User: The target is a phosphoglycolate phosphatase from Pseudomonadota, possibly a single domain of it: MPIKHIAFDLDGTLIDSEHLMKYSWDKTTKELNINCGFNEYRKYIGLPFEIILEKLNLHKMNTEISEKYFESNAKNIELIHLNKGVQEILNFLDKYSITYSIVTSKPRSNTLEVLKYFNLPINFFVSSDDVKYGKPYPDSMKLIMDNFNIQEDDIIYVGDMMVDLSFAINSKVKFVHYVSGKGKIFNNNLIANYKSIDHLCDLKDFTQTKDS

The starting design is a 93-residue minibinder: DEVDLIEILKEIVDIIEEVPKKHKSEKTRKLFAEIYDSIHRVLQGDEDSFDELLEALLELAEETEDEELRKKFRKAGAKIAKEAKEMQEEEED

The predicted pose of the binder on its target:
């Protein structure tokens, strides 16, 4: 059976948001007089924001940090770029009646602003606000399967971080690694077990491997 | 060996999904959550992650009344212990 659905991570996969994240983090930590640089925060990007703050020992200031950080993200959205091939791959998927969605650790309101800013035709997504347990727990993928009436074998998940691979394994879905180029640690031996792409239109090849 | 690890992790996910909903206690549900987190930490290479995964599997084996599922959890635990030992030996070489 051919693939029926592609689920995408947002940050690092559909969009390049690192400059915005750095700007917002640097501004937030300066305003709150927090000694924790972007490189320390960067190690954990991809996890739910609350979990990142726990790993950085900043969870006691969660409300103050979250409010300033995500407000800055919303106000400076022009610092985000679409990755190569986004519009082309979504047009291809529409042409062949392959549905698609987003699974993101970004809050719902910030996700909506990105989708509006780039005029992306995403009809269904699961944000950090929509589930109690985000990636790497399989909960978000279960919402995708229920919404589209599809099963694990119908789905490819595309992401750029180790948490995305873990999410795919825990969800029992196929995984394609997008190379974001951000220098994040990804076990090279594990990459050898999965196909990596650096242009989203390369996903076209994976829709045909399931027709055979 | 990384191919073997990923296949073992997928097997673990299959086993926990075989547990019938009516047999899922609150303790069992918490152990499933620990399994999902431990799988991520194993893939990430976090220290002690193999031990944490093994402990969760053995606790599930003790909580499981179904003999066939108990055997599957113990077998998966044995595979994880073997992979942890092999990876430790590679680091020493």
């Amino acid at each position: 059976m051919p693939i029926k659905h592609i689920a995408f991570d947002l940050d690092g996969t559909l969009i390049d948001s690192e400059h915005l994240m750095k700007y917002s983090w640097d501004k937030t930590t300066k305003e709150l007089n927090i000694n924790c640089g972007f490189n320390e925060y960067r190690k954990y990007i991809g996890l739910p924001f609350e979990i990142i703050l726990e790993k950085l020992n900043l969870h006691k200031m969660n409300t103050e940090i979250s409010e300033k950080y995500f407000e800055s993200n919303a106000k400076n959205i022009e610092l985000i770029h679409l990755n190569k091939g986004v519009q082309e791959i979504l047009n291809f998927l529409d042409k062949y009646s392959i549905t698609y969605s987003i699974v993101t650790s970004k809050p719902r309101s910030n996700t909506l602003e990105v989708l509006k800013y780039f005029n992306l035709p995403i009809n269904f997504f699961v944000s950090s606000d929509d589930v109690k347990y985000g990636k790497p727990y399989p909960d978000s993928m279960k919402l995708i399967m229920d919404n589209f009436n599809i099963q694990e074998d119908d789905i490819i998940y595309v992401g750029d971080m180790m948490v995305d691979l873990s999410f795919a394994i825990n969800s029992k879905v196929k995984f394609v690694h997008y190379v974001s180029g951000k220098g994040k640690i990804f076990n090279n031996n594990l990459i050898a077990n999965y196909k990596s792409i650096d242009h989203l239109c390369d996903l076209k090849d994976f829709t045909q491997t399931k027709d055979s | 060996d990384e191919v073997d690890l990923i296949e073992i992790l997928k097997e673990i996910v299959d086993i926990i999904e075989e547990v019938p909903k009516k047999h899922k206690s609150e303790k069992t549900r918490k152990l499933f959550a620990e399994i999902y987190d431990s799988i991520h930490r194993v893939l990430q290479g976090d220290e002690d992650s193999f031990d944490e995964l093994l402990e969760a599997l053995l606790e599930l084996a003790e909580e499981t009344e179904d003999e066939e599922l108990r055997k599957k959890f113990r077998k998966a635990g044995a595979k994880i212990a073997k992979e942890a030992k092999e990876m430790q030996e590679e680091e020493e070489d």

Where does the binder sit?

Model: Its first two helices lie against helices and loops of the target. On helix 1, binder E2 and I6 meet the target around L190, V13 rests on target N170 and K172, and D14 and E17 form salt bridges with that lysine. On helix 2, binder A33, Y36, H40 and L43 follow a surface running from target Y137 past S166 to L190. Every structure and binding outcome here is computed, with no affinity measurement behind it.

User: The first design combines E2D, Y36V and L43M. Binder E2 hydrogen-bonds to target N189 and touches L190, Y36 lies against target Y137, P138 and N170, and L43 against target S166, I169 and L190. True or false: these substitutions would boost affinity.

Model: False; predicted affinity falls sharply. The binder no longer has a reliable placement. Valine cannot cover the surface that a tyrosine ring does, which may matter, but the substitutions come together and none can be blamed alone. The starting design remains the incumbent, the best so far and the base for the next substitution.

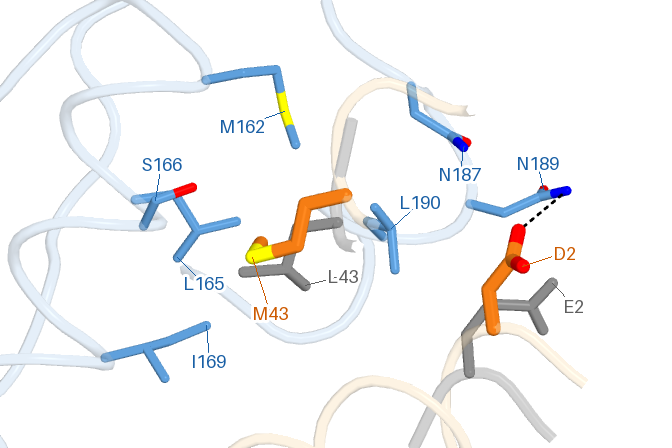
Binder L43M and E2D near target S166, I169, N189 and L190, with old side chains gray, new ones orange and target residues blue. Only one of the repeated predictions is pictured each time, with dashes for its possible hydrogen bonds; a bond that most other predictions lack is treated as absent in the text.

User: Binder V3, on helix 1, only grazes target N193. Does V3I improve binding?

Model: No; predicted binding is about the same. Isoleucine also just brushes N193, so its extra carbon probably buries little. The hydrogen bond from binder E2 to target N189 disappears at no evident cost. V3 stays.

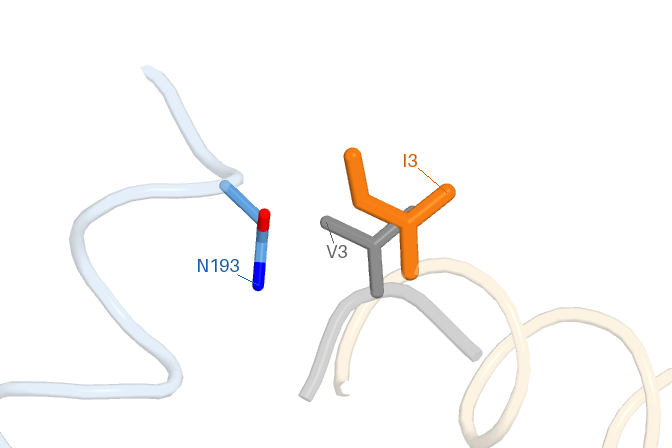
Binder V3I beside target N193.

User: Binder I6, a turn further along, sits against target L190, N193 and Y194. What is the expected effect of I6L?

Model: It is expected to make little difference. Leucine meets the same residues, suggesting that this patch accepts either shape of a medium-sized aliphatic side chain. Binder E17 gains a salt bridge with target K142 without apparent benefit. The incumbent keeps I6.

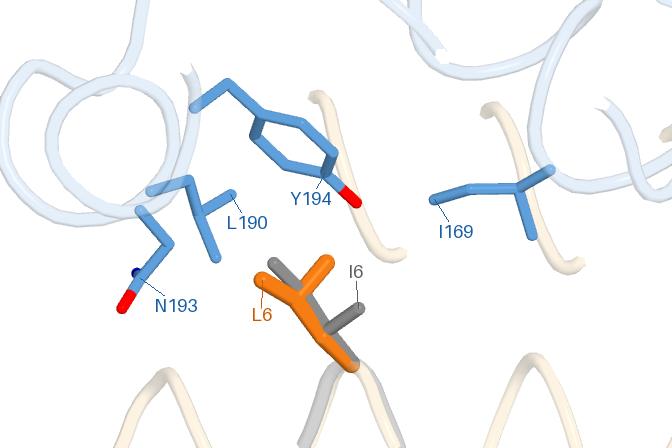
Binder I6L among target I169, L190, N193 and Y194.

User: Binder A33, on helix 2, touches target Y137. Is A33R an upgrade or a downgrade?

Model: A predicted upgrade. Arginine keeps the Y137 contact and reaches target Y133, both lying against it and hydrogen-bonding to it. A long chain with a polar tip plausibly suits these loop tyrosines, which offer rings to rest on and hydroxyls to bond with. A33R joins the incumbent.

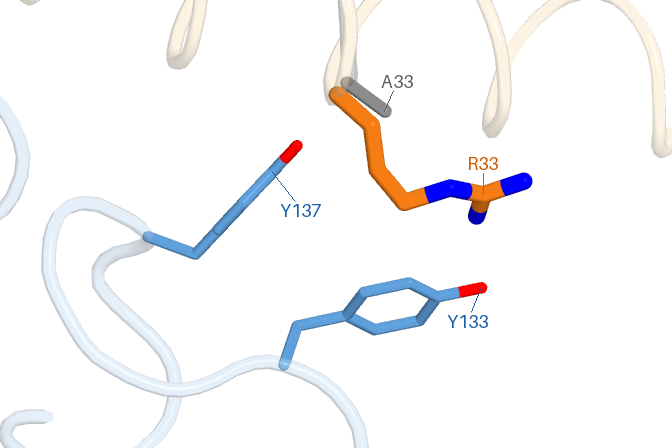
Binder A33R with target Y133 and Y137.

User: Binder H40, on helix 2, nestles among target P136, M162, V163 and S166, and hydrogen-bonds to the serine. True or false: H40V would raise affinity.

Model: False; modelled affinity drops a long way, and no dependable binding position emerges. Valine is shorter, cannot hydrogen-bond through its side chain and is less comfortable in a helix. Histidine probably anchors the interface by filling this spot while satisfying S166. It stays.

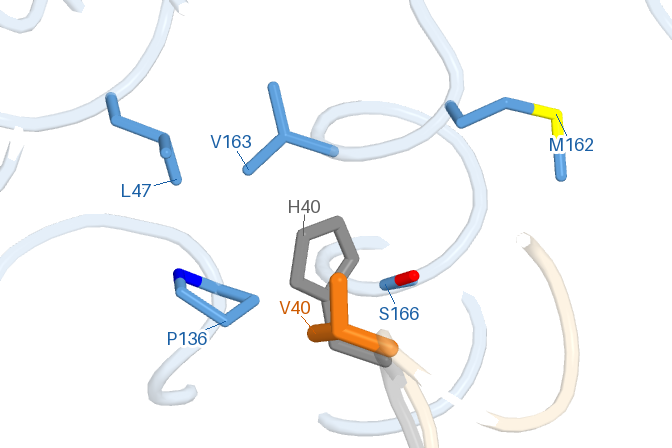
Binder H40V facing target P136, M162, V163 and S166.

User: Binder R33 rests on target Y133 and Y137, with its hydrogen bond to Y133. Is R33F an improvement?

Model: No, a predicted regression. Phenylalanine touches both tyrosines but cannot make the hydrogen bond. Aromatic contact apparently does not replace arginine's polar tip, so the incumbent retains R33.

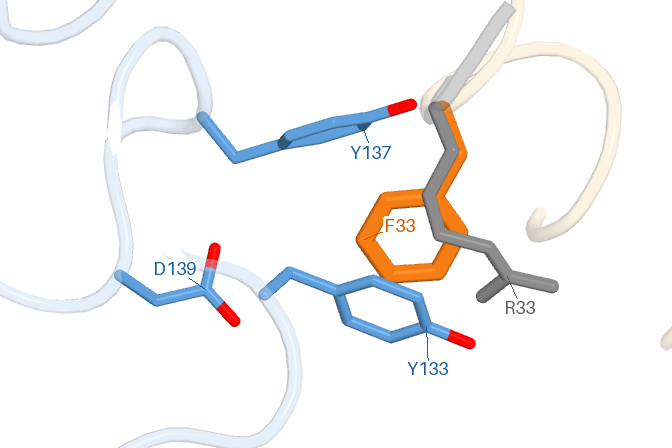
Binder R33F next to target Y133, Y137 and D139.

User: Now take V3Y, R33F and H40W together. Binder V3 skims target N193, R33 engages the target tyrosines, and H40 occupies the hollow by target S166. What effect is expected?

Model: They are expected to diminish binding greatly. The binder's position becomes too uncertain to describe contacts. R33F is already unfavorable alone, and tryptophan may be too bulky for the histidine's place, though this design cannot separate their effects. None is carried forward.

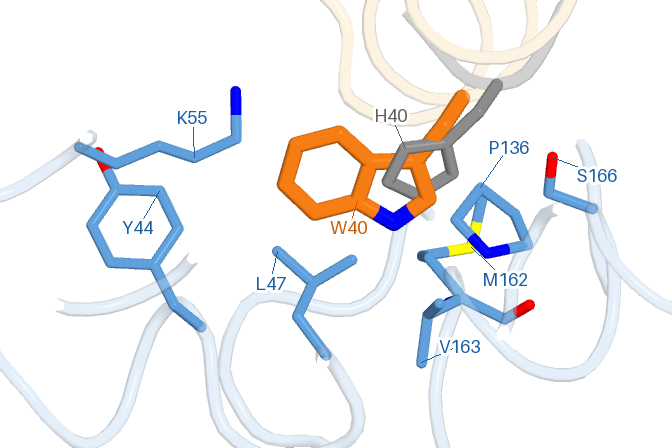
Binder H40W with target L47, P136, M162, V163 and S166.

User: What about R33I, replacing the same binder arginine that bonds to target Y133 and leans on Y137: upgrade or downgrade?

Model: A downgrade in the predictions. Like phenylalanine, isoleucine contacts both tyrosines without the hydrogen bond. The shared result suggests that arginine's bond or charge matters beyond simply covering them. R33 remains.

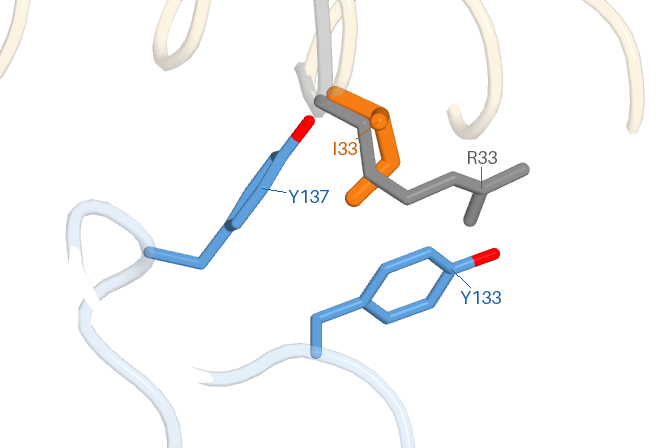
Binder R33I alongside target Y133 and Y137.

User: Back to binder V3 and its glancing contact with target N193. True or false: V3F would strengthen binding.

Model: False; computed affinity stays roughly level. The ring does settle against N193, but covering a polar side chain at the edge of the site probably earns little. The incumbent is unchanged.

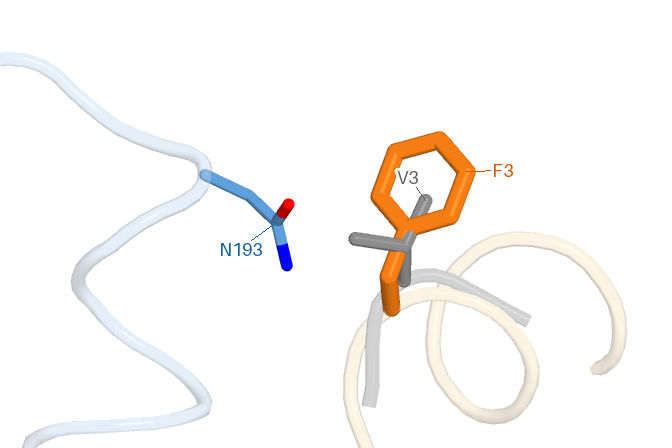
Binder V3F near target N193.

User: In the incumbent, binder I6 contacts target L190 and Y194. Does I6W make a better binder?

Model: No, predicted binding regresses. Tryptophan trades those partners for target L165, I169, I191 and N193. Binder M87 picks up target L190, while binder E2 leaves target N189 and R33 loses its hydrogen bond to target Y133. The large ring may shift the binder enough to disturb distant contacts. I6 is kept.

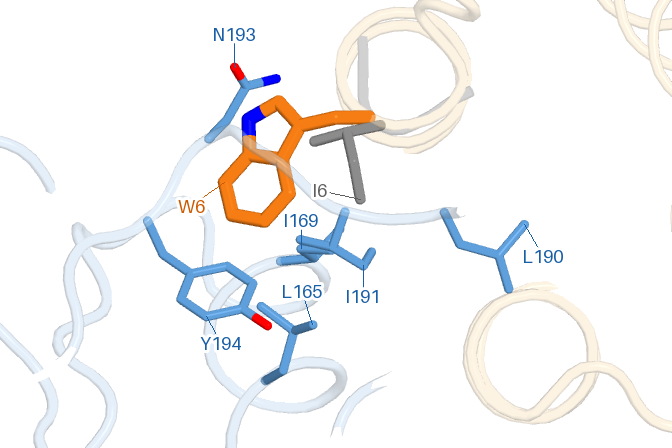
Binder I6W amid target L165, I169, L190, I191, N193 and Y194.

User: Binder D37, on helix 2, makes only slight contact with target Y137. What should D37W do?

Model: It is expected to enhance binding. Tryptophan spreads across target L47, I51, P136 and Y137, a largely nonpolar patch that a short, charged aspartate leaves mostly unused. Burying that surface is the likely gain, even though binder H40 loses touch with target M162. The incumbent now carries R33 and W37.

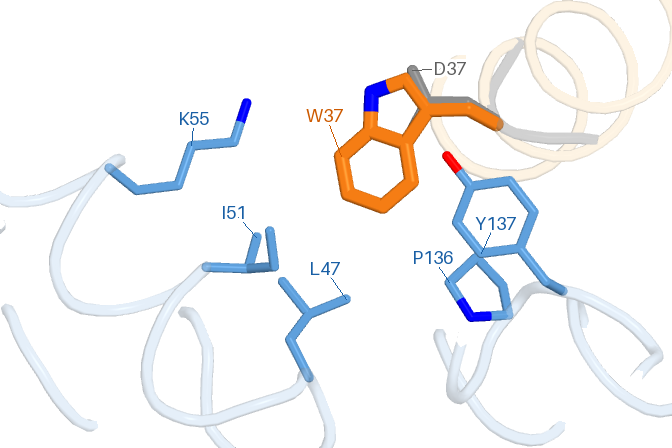
Binder D37W with target L47, I51, K55, P136 and Y137.

User: Binder L60, on helix 3, has no lasting contact with the target. Is L60M an upgrade or a downgrade?

Model: Neither; the prediction is a sideways move. Methionine also stays clear of the target, and the fold presumably tolerates a similar nonpolar side chain. L60 stays.

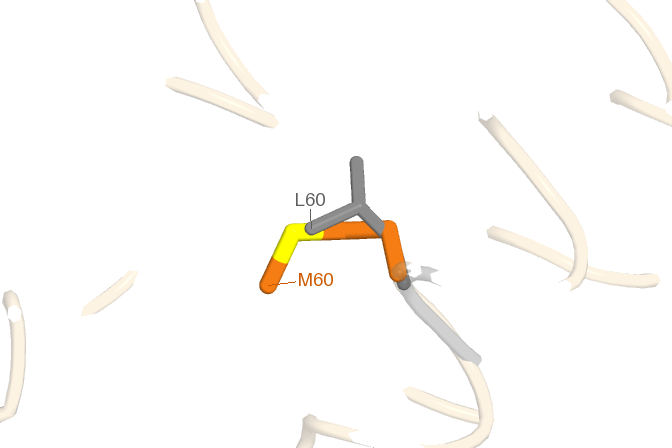
Binder L60M, with no target residue close enough to be drawn.

User: Next are I6R, D14E and I39V. Binder I6 lies on target L190, N193 and Y194, D14 pairs with target K172, and I39, on helix 2, brushes target I169 and N170. True or false: this combination would increase affinity.

Model: False; predicted affinity goes down. Binder E14 keeps the salt bridge and V39 rests on target N170, but R6 retains only target Y194. Target L190 loses binder L43 too, meeting binder L5 and M87 instead. Putting a charge beside that leucine is a plausible cause, although arginine is not tested alone. The incumbent stands.

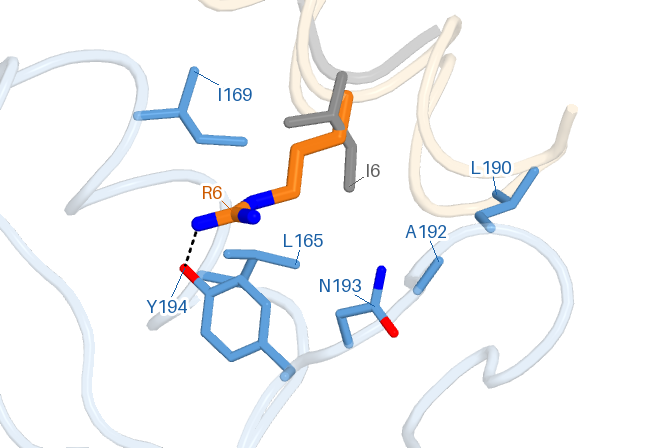
Binder I6R near target I169, L190, N193 and Y194.

User: Consider E2K, Y36K and Q44R. Binder E2 touches target N189 and L190. Y36 covers target Y137, P138 and N170, with a backbone hydrogen bond to N170. Q44 just reaches target M162. Is this variant an improvement?

Model: No, a large predicted regression. Neither lysine holds a consistent target contact, and binder I6 loses target N193. Binder R44 lies against target M162 and makes a backbone hydrogen bond with S166, evidently not enough to compensate. Losing the tyrosine ring may be important, but that again is not isolated. All are discarded.

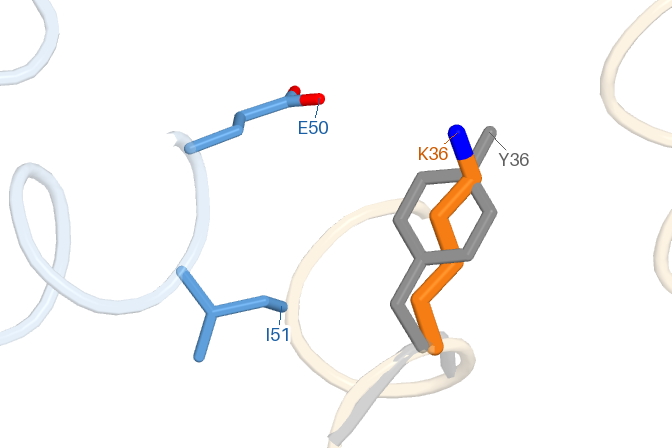
Binder Y36K near target E50 and I51, with the old binder laid onto the new pose.

User: Now V3A, E17D and K71E. Binder V3 grazes target N193, E17 currently forms a salt bridge with target K142, and K71, on helix 4, has no persistent target contact. What is the expected effect?

Model: They are expected to enhance binding. Binder A3 still skims target N193, and E71 stays off the interface. Binder D17 pairs with target K172 while sitting near the like charge of target E152. Since E17 has those same neighbors in the starting design, the contacts do not explain the gain, and no single substitution earns the credit. All enter the incumbent.

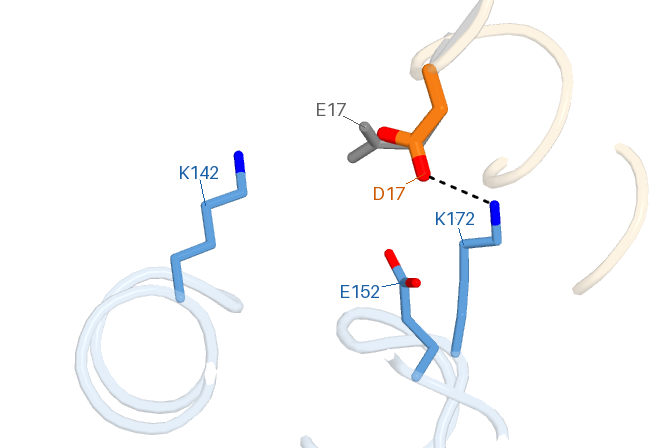
Binder E17D among target K142, E152 and K172.

User: Which design is best overall, and what does this target want?

Model: The best carries V3A, E17D, A33R, D37W and K71E. It is predicted to bind far better than the start, with a confidently modelled interface: DEADLIEILKEIVDIIDEVPKKHKSEKTRKLFREIYWSIHRVLQGDEDSFDELLEALLELAEETEDEELREKFRKAGAKIAKEAKEMQEEEED

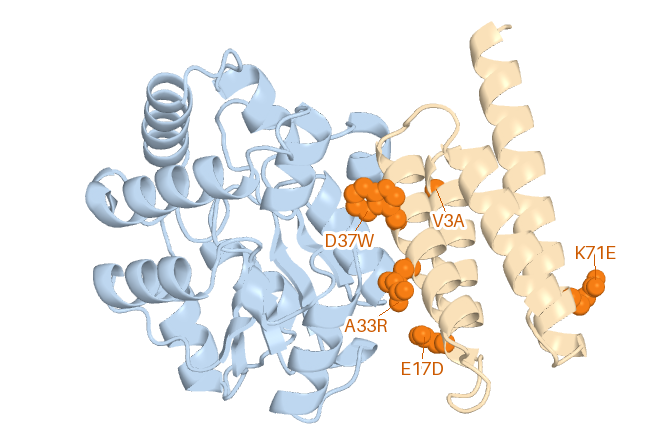
The whole final complex, target pale blue and binder pale orange, with side chains that differ from the start as orange spheres.

The predictions favor an interface built on binder helix 2: arginine at 33 to hydrogen-bond with target Y133, tryptophan at 37 to cover target L47, P136 and Y137, and histidine at 40 beside target S166. Binder Y36 and L43 look worth keeping, though they change only within combinations.

On helix 1, they favor isoleucine or leucine at 6 against target L190 and Y194. The best design also keeps acidic residues at 14 and 17 near target K172. Binder position 3 is permissive, and 60 accepts methionine. The choices to avoid are purely nonpolar side chains at 33, valine at 40 and tryptophan at 6, with weaker evidence against arginine at 6 and tryptophan at 40.